Side-chain changes in a nanobody against an archaeal B box domain

Target, a B box-type domain-containing protein from Thermoprotei (possibly a single domain of it): MPIKLKGLCEVCRERPATRRCELCGRRVCDLDWRGSRCTLCELASCELCGEALSVGYCAVCGRLVCEECSVEVGVARVCKECAARAMHS

Starting binder, a 123-residue nanobody (VHH): QVQLQESGGGLVQAGGSLRLTCALSERISSDAKIGWFRQPPGKEREFVASLIELLRELHYTDSVKGRFTISRDNAENTLYLQMNSLKTEDTAVYYCAALVRDSPGPNRVFQYWGQGTQVTVSS

Backbone model:
């Protein structure tokens, strides 16, 4: 019978878990902790503001964006940085 | 640091296929973001595709969806862009890129870039 591993980080599965992600509830080690959220939630965070979780990606630049940092142009989502660049060009 | 080198570009007729390869000088973790960009003649560099393997997030610009596929091979330390059903508007210099350190906060940008490989699609 394989030994059932308990208390390991749910991201790396190698180190003991010492933290809990406030967003998804994963138990994670210190190396997969980013202050209040785990590495997975941090990677899924808005790439413009770094605060909110992304709700989509920018059709122009491919960055993950939250609702506050993006606008809808037709059926596409565009980050506010790319939208501003199009207005000034 | 991490060096990237594209290969596999060339001249191809419309409707054809090419597979771009990006060799990495060292392994990068599954939490790295990898991407492909292109610069068409006389235009700014534009996003083509990205992948964060740990999240299983794949994203493509609309004009290539269903035709292009981004992937990575960790054993070979290589990134790929499979391009099918090529069109003349796909003509560009293609760049691979990586973001290997996830920095919290605003304005996350790709840190490492290849030198580019030319893809020319003739009618």
């Amino acid at each position: 019978m394989p030994i059932k591993l308990k208390g390991l980080c749910e991201v790396c599965r190698e180190r003991p878990a010492t933290r809990r992600c406030e967003l998804c509830g994963r138990r994670v080690c210190d190396l997969d902790w980013r202050g209040s959220r785990c590495t997975l939630c941090e990677l899924a965070s808005c790439e413009l503001c770094g605060e909110a979780l992304s709700v989509g990606y920018c059709a122009v630049c491919g960055r993950l964006v939250c609702e506050e940092c993006s606008v809808e142009v037709g059926v596409a989502r565009v980050c506010k940085e790319c939208a501003a660049r199009a207005m000034h060009s | 640091q991490v060096q990237l080198q594209e290969s596999g570009g060339g001249l191809v007729q419309a409707g054809g296929s090419l597979r771009l390869t990006c060799a990495l000088s060292e392994r990068i973790s599954s939490d790295a973001k990898i991407g492909w960009f292109r610069q068409p003649p006389g235009k700014e560099r534009e996003f083509v595709a990205s992948l964060i393997e740990l999240l299983r997030e794949l994203h493509y610009t609309d004009s290539v969806k269903g035709r292009f596929t981004i992937s990575r091979d960790n054993a070979e330390n290589t990134l790929y862009l499979q391009m099918n059903s090529l069109k003349t508007e796909d003509t560009a210099v293609y760049y691979c890129a990586a973001l290997v350190r996830d920095s919290p906060g605003p304005n996350r940008v790709f840190q490492y870039w290849g030198q580019g490989t030319q893809v020319t699609v003739s009618s």

Both chains are numbered sequentially, without an antibody numbering scheme. The site took in a helical stretch of the target bearing L40, L43 and A44, the loop from E47 to C49, and a region of strand and loop from Y57 to L64. In the starting design, binder D31, L54, L55 and D102 lay against the helix. Binder K33 and R108 formed salt bridges with target E47, while P106 and the backbone of N107 met the same loop. Binder F47, H59 and Y60 faced the strand region.

All structures and outcomes here came from computation, and none was measured in an experiment. Each mutant was made from the best design so far, called the incumbent, and compared with it.

Mutant 1. S50Q, in CDR2, made predicted binding much stronger. The short serine had only grazed target G62, whereas glutamine packed against that residue and hydrogen-bonded to its backbone. Glycine has no side chain to shield its backbone, so a polar group with enough reach can pair with it, and the added length probably mattered for that reason. A salt bridge also appeared between binder E44 and target R85. This mutant became the incumbent.

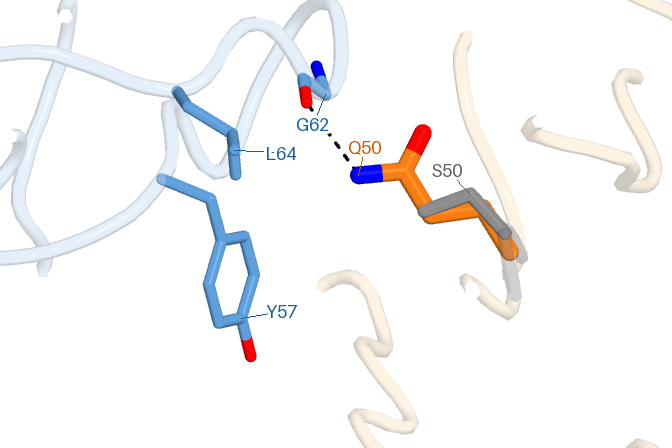
S50Q near target Y57, G62 and L64, with the old side chain in gray, the new one in orange and target residues in blue. Throughout, dashed lines are the polar contacts of just the one model drawn; some don't hold up in repeat predictions, and the text doesn't count them.

Mutant 2. E57P, in CDR2, left the nanobody far less likely to bind, by the model. Neither residue had a steady contact with the target. Elsewhere, binder F47 came off target C61, and binder T61 lost its hydrogen bond to the backbone of target A59. Proline restricts the backbone and lacks an amide hydrogen, so it may have distorted the end of CDR2, although the contacts did not establish this. E57 was kept.

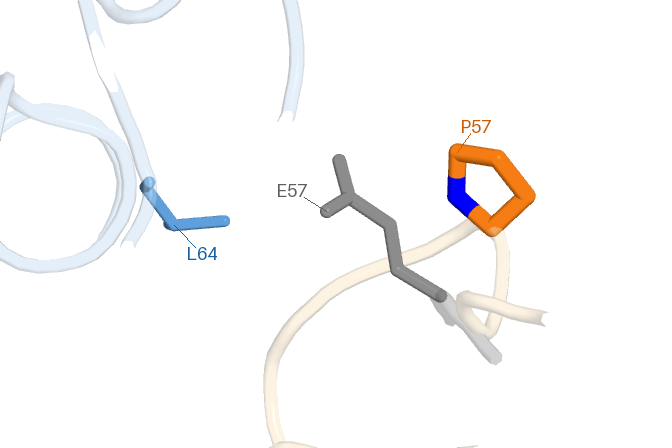
The binder change E57P, shown with target L64.

Mutant 3. With K33S, in CDR1, predicted binding was much weaker. Lysine had formed a salt bridge with target E47, and serine, short and uncharged, made no lasting contact. Binder L55 also slipped off target L40 and A44, while binder I52 picked up packing against target L43 and L64. That new packing evidently did not compensate, which suggested that the charge pair helped seat the binder against the helix. The lysine stayed.

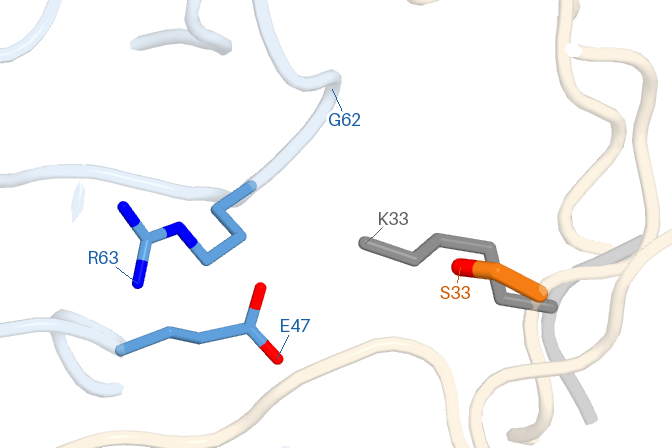
K33S with target E47, G62 and R63.

Mutant 4. D31E in CDR1, L55P in CDR2, and P106T and R108V in CDR3 together made binding far less likely, by the model. In the incumbent, D31 had rested on target L43, L55 on target L40, L43 and A44, and P106 on target C49, while R108 had only brushed target E47 and R63. The mutant could not be placed reliably on the target, so its contacts were unknown. Replacing a leucine that covered so much hydrophobic surface with proline was a plausible cause, but no single change could be blamed. None was carried forward.

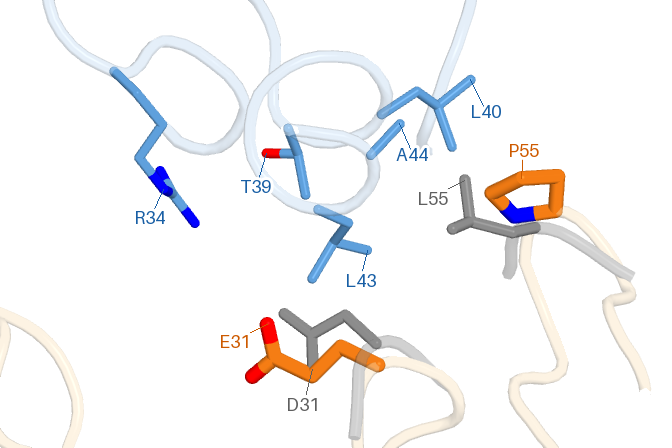
D31E and L55P laid onto the earlier design's pose, beside target R34, T39, L40, L43 and A44.

Mutant 5. R108S, in CDR3, left predicted binding about the same. The arginine had salt-bridged to target E47 in the starting design, but in the incumbent it made only glancing contact with target E47 and R63. Serine packed against E47 in its place. A long, positive side chain thus seemed dispensable here, in contrast to position 33, which faced the same glutamate. The incumbent was retained.

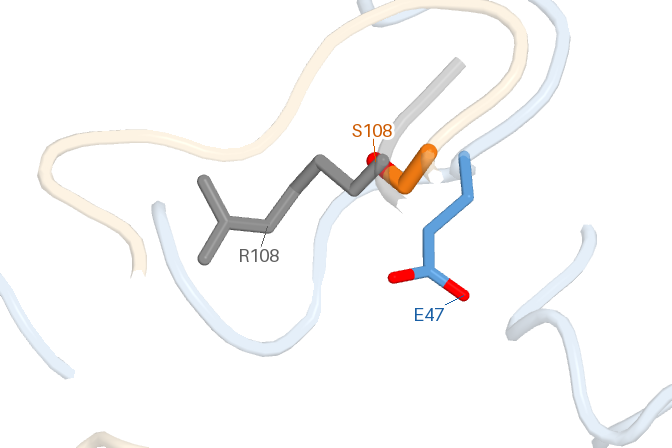
R108S next to target E47.

Mutant 6. L55Q and H59Y in CDR2, combined with G105S and P106A in CDR3, gave much weaker predicted binding. Beforehand, L55 had covered target L40, L43 and A44, H59 had packed against target Y57, G105 had skimmed target E42, and P106 had sat on target C49. Afterwards the model found no dependable arrangement of the complex. Glutamine is a polar substitute for leucine on a hydrophobic patch, and alanine lacks the ring that stiffens a loop. Like mutant 4, this one altered both L55 and P106, which cast suspicion on those positions without separating them from each other or from the remaining changes. It was discarded.

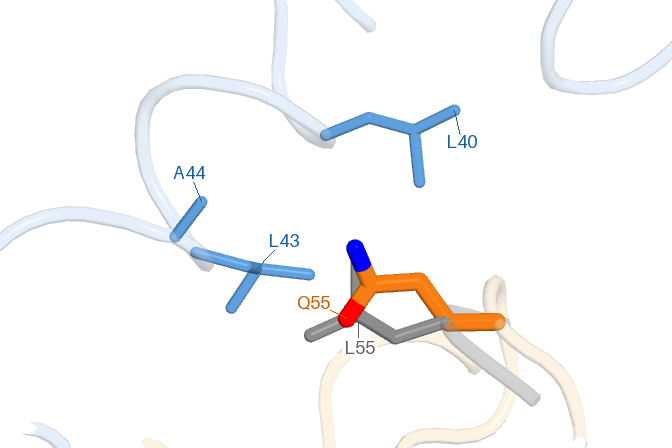
L55Q with target L40, L43 and A44.

Mutant 7. After D31N, in CDR1, the nanobody was about as likely to bind as before, by the model. Aspartate and asparagine both packed against target L43. They are nearly the same shape and differ in charge, so the aspartate's negative charge appeared to contribute little in this setting. The incumbent kept D31.

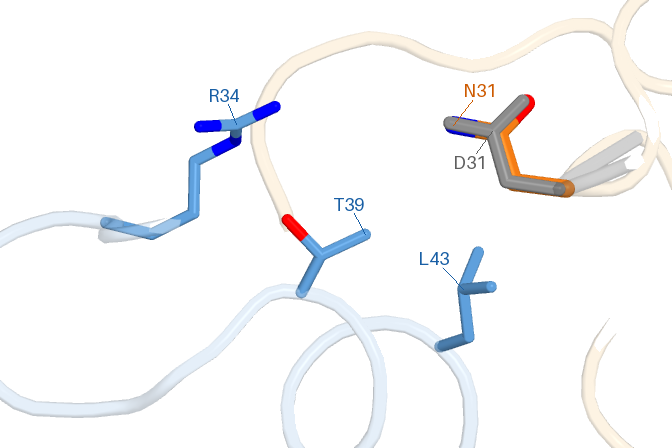
D31N beside target R34, T39 and L43.

Mutant 8. S103Y, in CDR3, made no real difference to predicted binding. Serine had no persistent contact with the target, and the much larger tyrosine found none either. The position apparently had room for an aromatic ring but nothing for it to lie against. The change was not adopted.

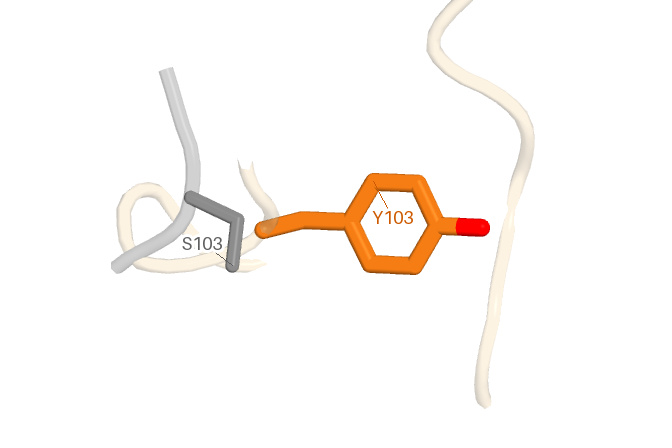
S103Y, with no target residue close enough to be drawn.

Mutant 9. Q50F, in CDR2, weakened predicted binding greatly. Phenylalanine still packed against target G62 and also reached target Y57, but it could not make the glutamine's hydrogen bond to the G62 backbone. The bond from binder T61 to the backbone of target A59 was lost as well. With serine apparently too short and phenylalanine unable to supply the hydrogen bond, position 50 seemed to need both reach and a polar tip. Q50 remained.

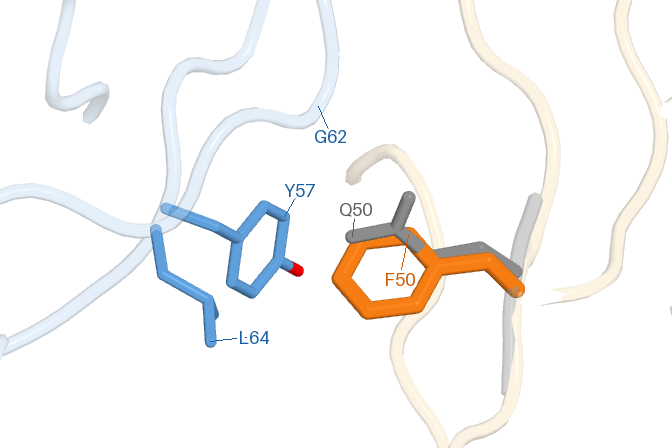
Q50F among target Y57, G62 and L64.

Mutant 10. V109G, in CDR3, made the nanobody more likely to bind, by the model. Valine had been in marginal contact with target R63, and glycine had no steady contact of its own. The gains lay elsewhere: the backbone of neighboring binder R108 hydrogen-bonded to target R63, and binder I52 packed against target L64. Removing a branched side chain may have freed the loop to settle closer.

Binder F47 meanwhile gave up its backbone hydrogen bond with target V60 and its packing on target C61, and binder T61 lost its bond to target A59. Those framework contacts were therefore expendable here, and their loss alone was a doubtful explanation for mutants 2 and 9. This mutant, carrying S50Q and V109G, became the incumbent.

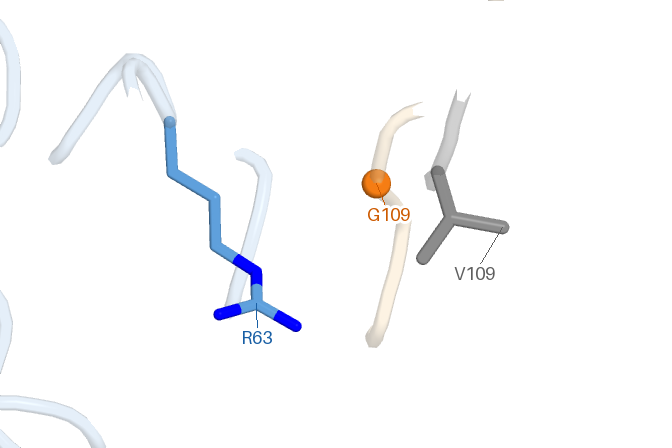
V109G near target R63.

Mutant 11. Predicted binding was essentially unchanged by H59E, in CDR2. Glutamate packed against target Y57 as histidine had, although binder I52 drew away from target L64. The contact with the tyrosine evidently did not require a ring and could tolerate a negative charge. The incumbent stood.

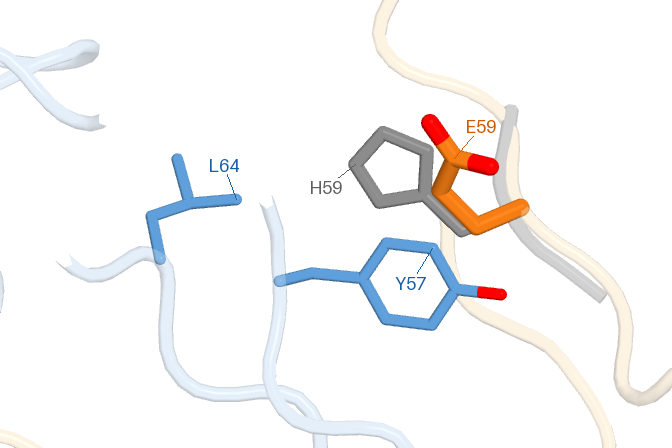
H59E with target Y57 and L64.

Mutant 12. I52N, in CDR2, made the nanobody much less likely to bind, by the model. Isoleucine had packed against target L64, whereas asparagine only grazed target L43. Binder F47 regained its backbone hydrogen bond with target V60, to no net benefit. The L64 contact had also vanished in mutant 11 without harm, so a likelier cost was placing a polar amide between leucines, where it would have no hydrogen-bonding partner. The change was dropped.

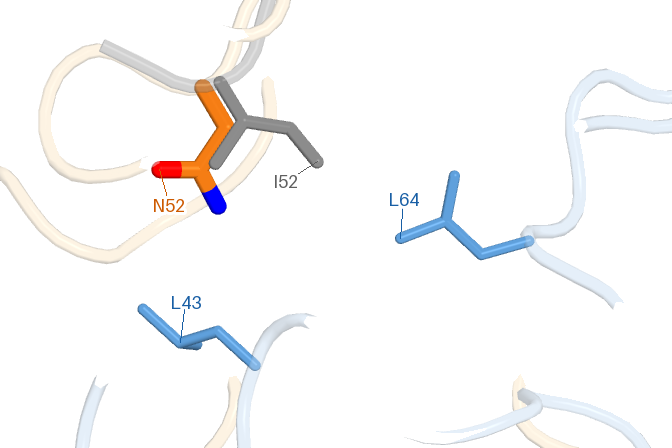
I52N with target L43 and L64.

Mutant 13. H59F in CDR2, along with P104A, G105D and N107P in CDR3, made predicted binding far weaker. Position 59 shifted its packing from target Y57 to target L64. P104 had packed on target E42 and G105 had brushed target E42 and G50, but neither replacement held a contact. N107 had paired backbone to backbone with target E47 and L48, while proline merely leaned on E47.

Binder R101 also lost its salt bridge with target E47, Q50 its packing on target G62, and I52 its packing on target L64. A new backbone hydrogen bond between binder F47 and target A59 did not make up for this. Proline cannot donate a backbone hydrogen bond, and D105 brought a negative charge near an acidic surface. Either could have dislodged CDR3, but the changes were not tested separately. All were discarded.

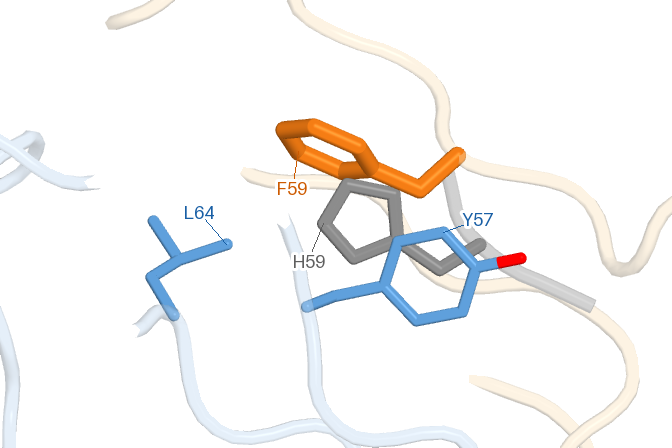
H59F beside target Y57 and L64.

Mutant 14. With L54S, in CDR2, the modelled likelihood of binding stayed about level. Leucine had packed against target L40 and L43, and serine kept only faint contact with them. This hydrophobic packing apparently added little, perhaps because binder L55 already covered the same leucines. The incumbent was unchanged.

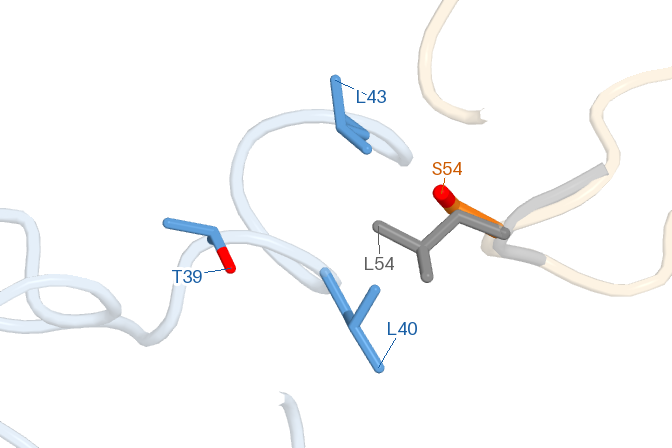
L54S near target T39, L40 and L43.

Mutant 15. I52A, in CDR2, left predicted binding much as it was. Alanine gave up the packing against target L64 and made no steady contact in its place. Since simply shortening the side chain was tolerated, the result with I52N probably reflected what asparagine introduced more than what was lost with isoleucine. I52 was kept.

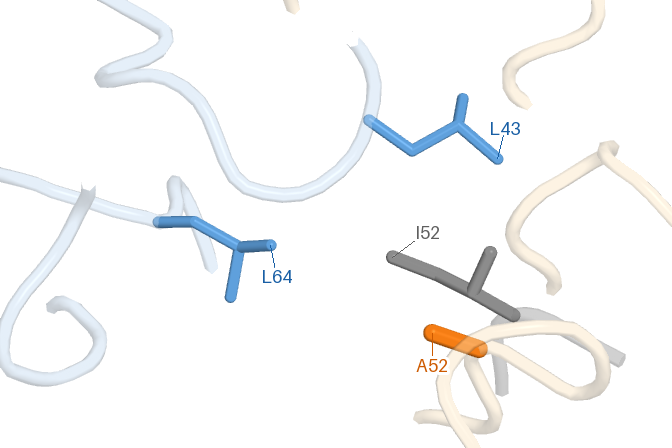
I52A with target L43 and L64.

Mutant 16. D31E in CDR1, L54R and H59W in CDR2, and P104Y in CDR3 together made predicted binding stronger. E31 kept the aspartate's packing on target L43, added target T39 and, being longer, reached a salt bridge with target R34. R54 let go of target L40 but stayed on L43 and formed a salt bridge with target D32. W59 spanned target Y57 and L64, where histidine had met only Y57, and binder I52 lost its contact with L64. Y104 kept the proline's contact with target E42, and it also packed against and hydrogen-bonded to target R34.

These larger side chains extended the interface to the charged loop residues D32 and R34, which plausibly accounted for the gain, though no single change could be credited. The presence of D31E here suggested that it had not been enough by itself to spoil mutant 4. All four changes were kept.

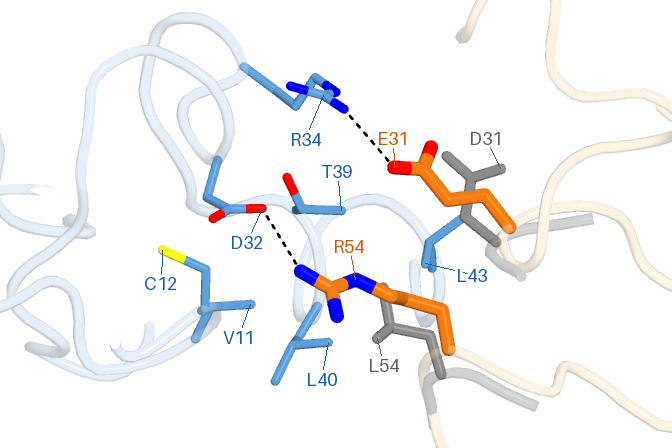
L54R and D31E with target V11, C12, D32, R34, T39, L40 and L43.

Mutant 16 was the best design overall. It differed from the start by D31E, S50Q, L54R, H59W, P104Y and V109G, its interface was modelled with confidence, and its predicted binding was much stronger than that of the starting design.

Final binder: QVQLQESGGGLVQAGGSLRLTCALSERISSEAKIGWFRQPPGKEREFVAQLIERLRELWYTDSVKGRFTISRDNAENTLYLQMNSLKTEDTAVYYCAALVRDSYGPNRGFQYWGQGTQVTVSS

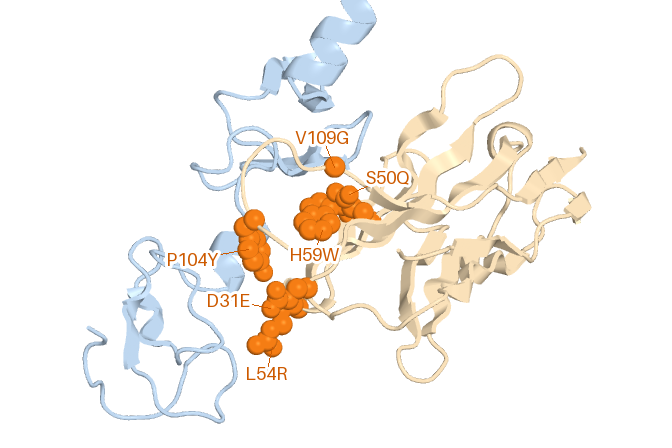
The whole final complex, with the target in pale blue, the binder in pale orange and the side chains that differ from the start as orange spheres.

For this target, the predictions favored a long polar side chain at binder position 50, glutamine, to hydrogen-bond with the backbone of target G62, and a positive one, K33, to pair with target E47, which binder R101 also engaged. They favored glycine at 109, with the CDR3 backbone at N107 and R108 bonded to target E47, L48 and R63. Binder L55 on the hydrophobic patch of target L40, L43 and A44, and binder P106 on target C49, appeared worth keeping, though they were only ever changed in combination. As a group, the predictions also favored complementary charges at binder 31 and 54 for target R34 and D32, a large aromatic at 59 across target Y57 and L64, and tyrosine at 104 against target R34 and E42.

Binder positions 103 and 108 tolerated the side chains tried singly, and 52 and 54 could be made small. The predictions argued against a short side chain at 33 or 50, a nonpolar ring at 50, asparagine at 52 and proline at 57, and, less certainly, against proline at 55 or 107.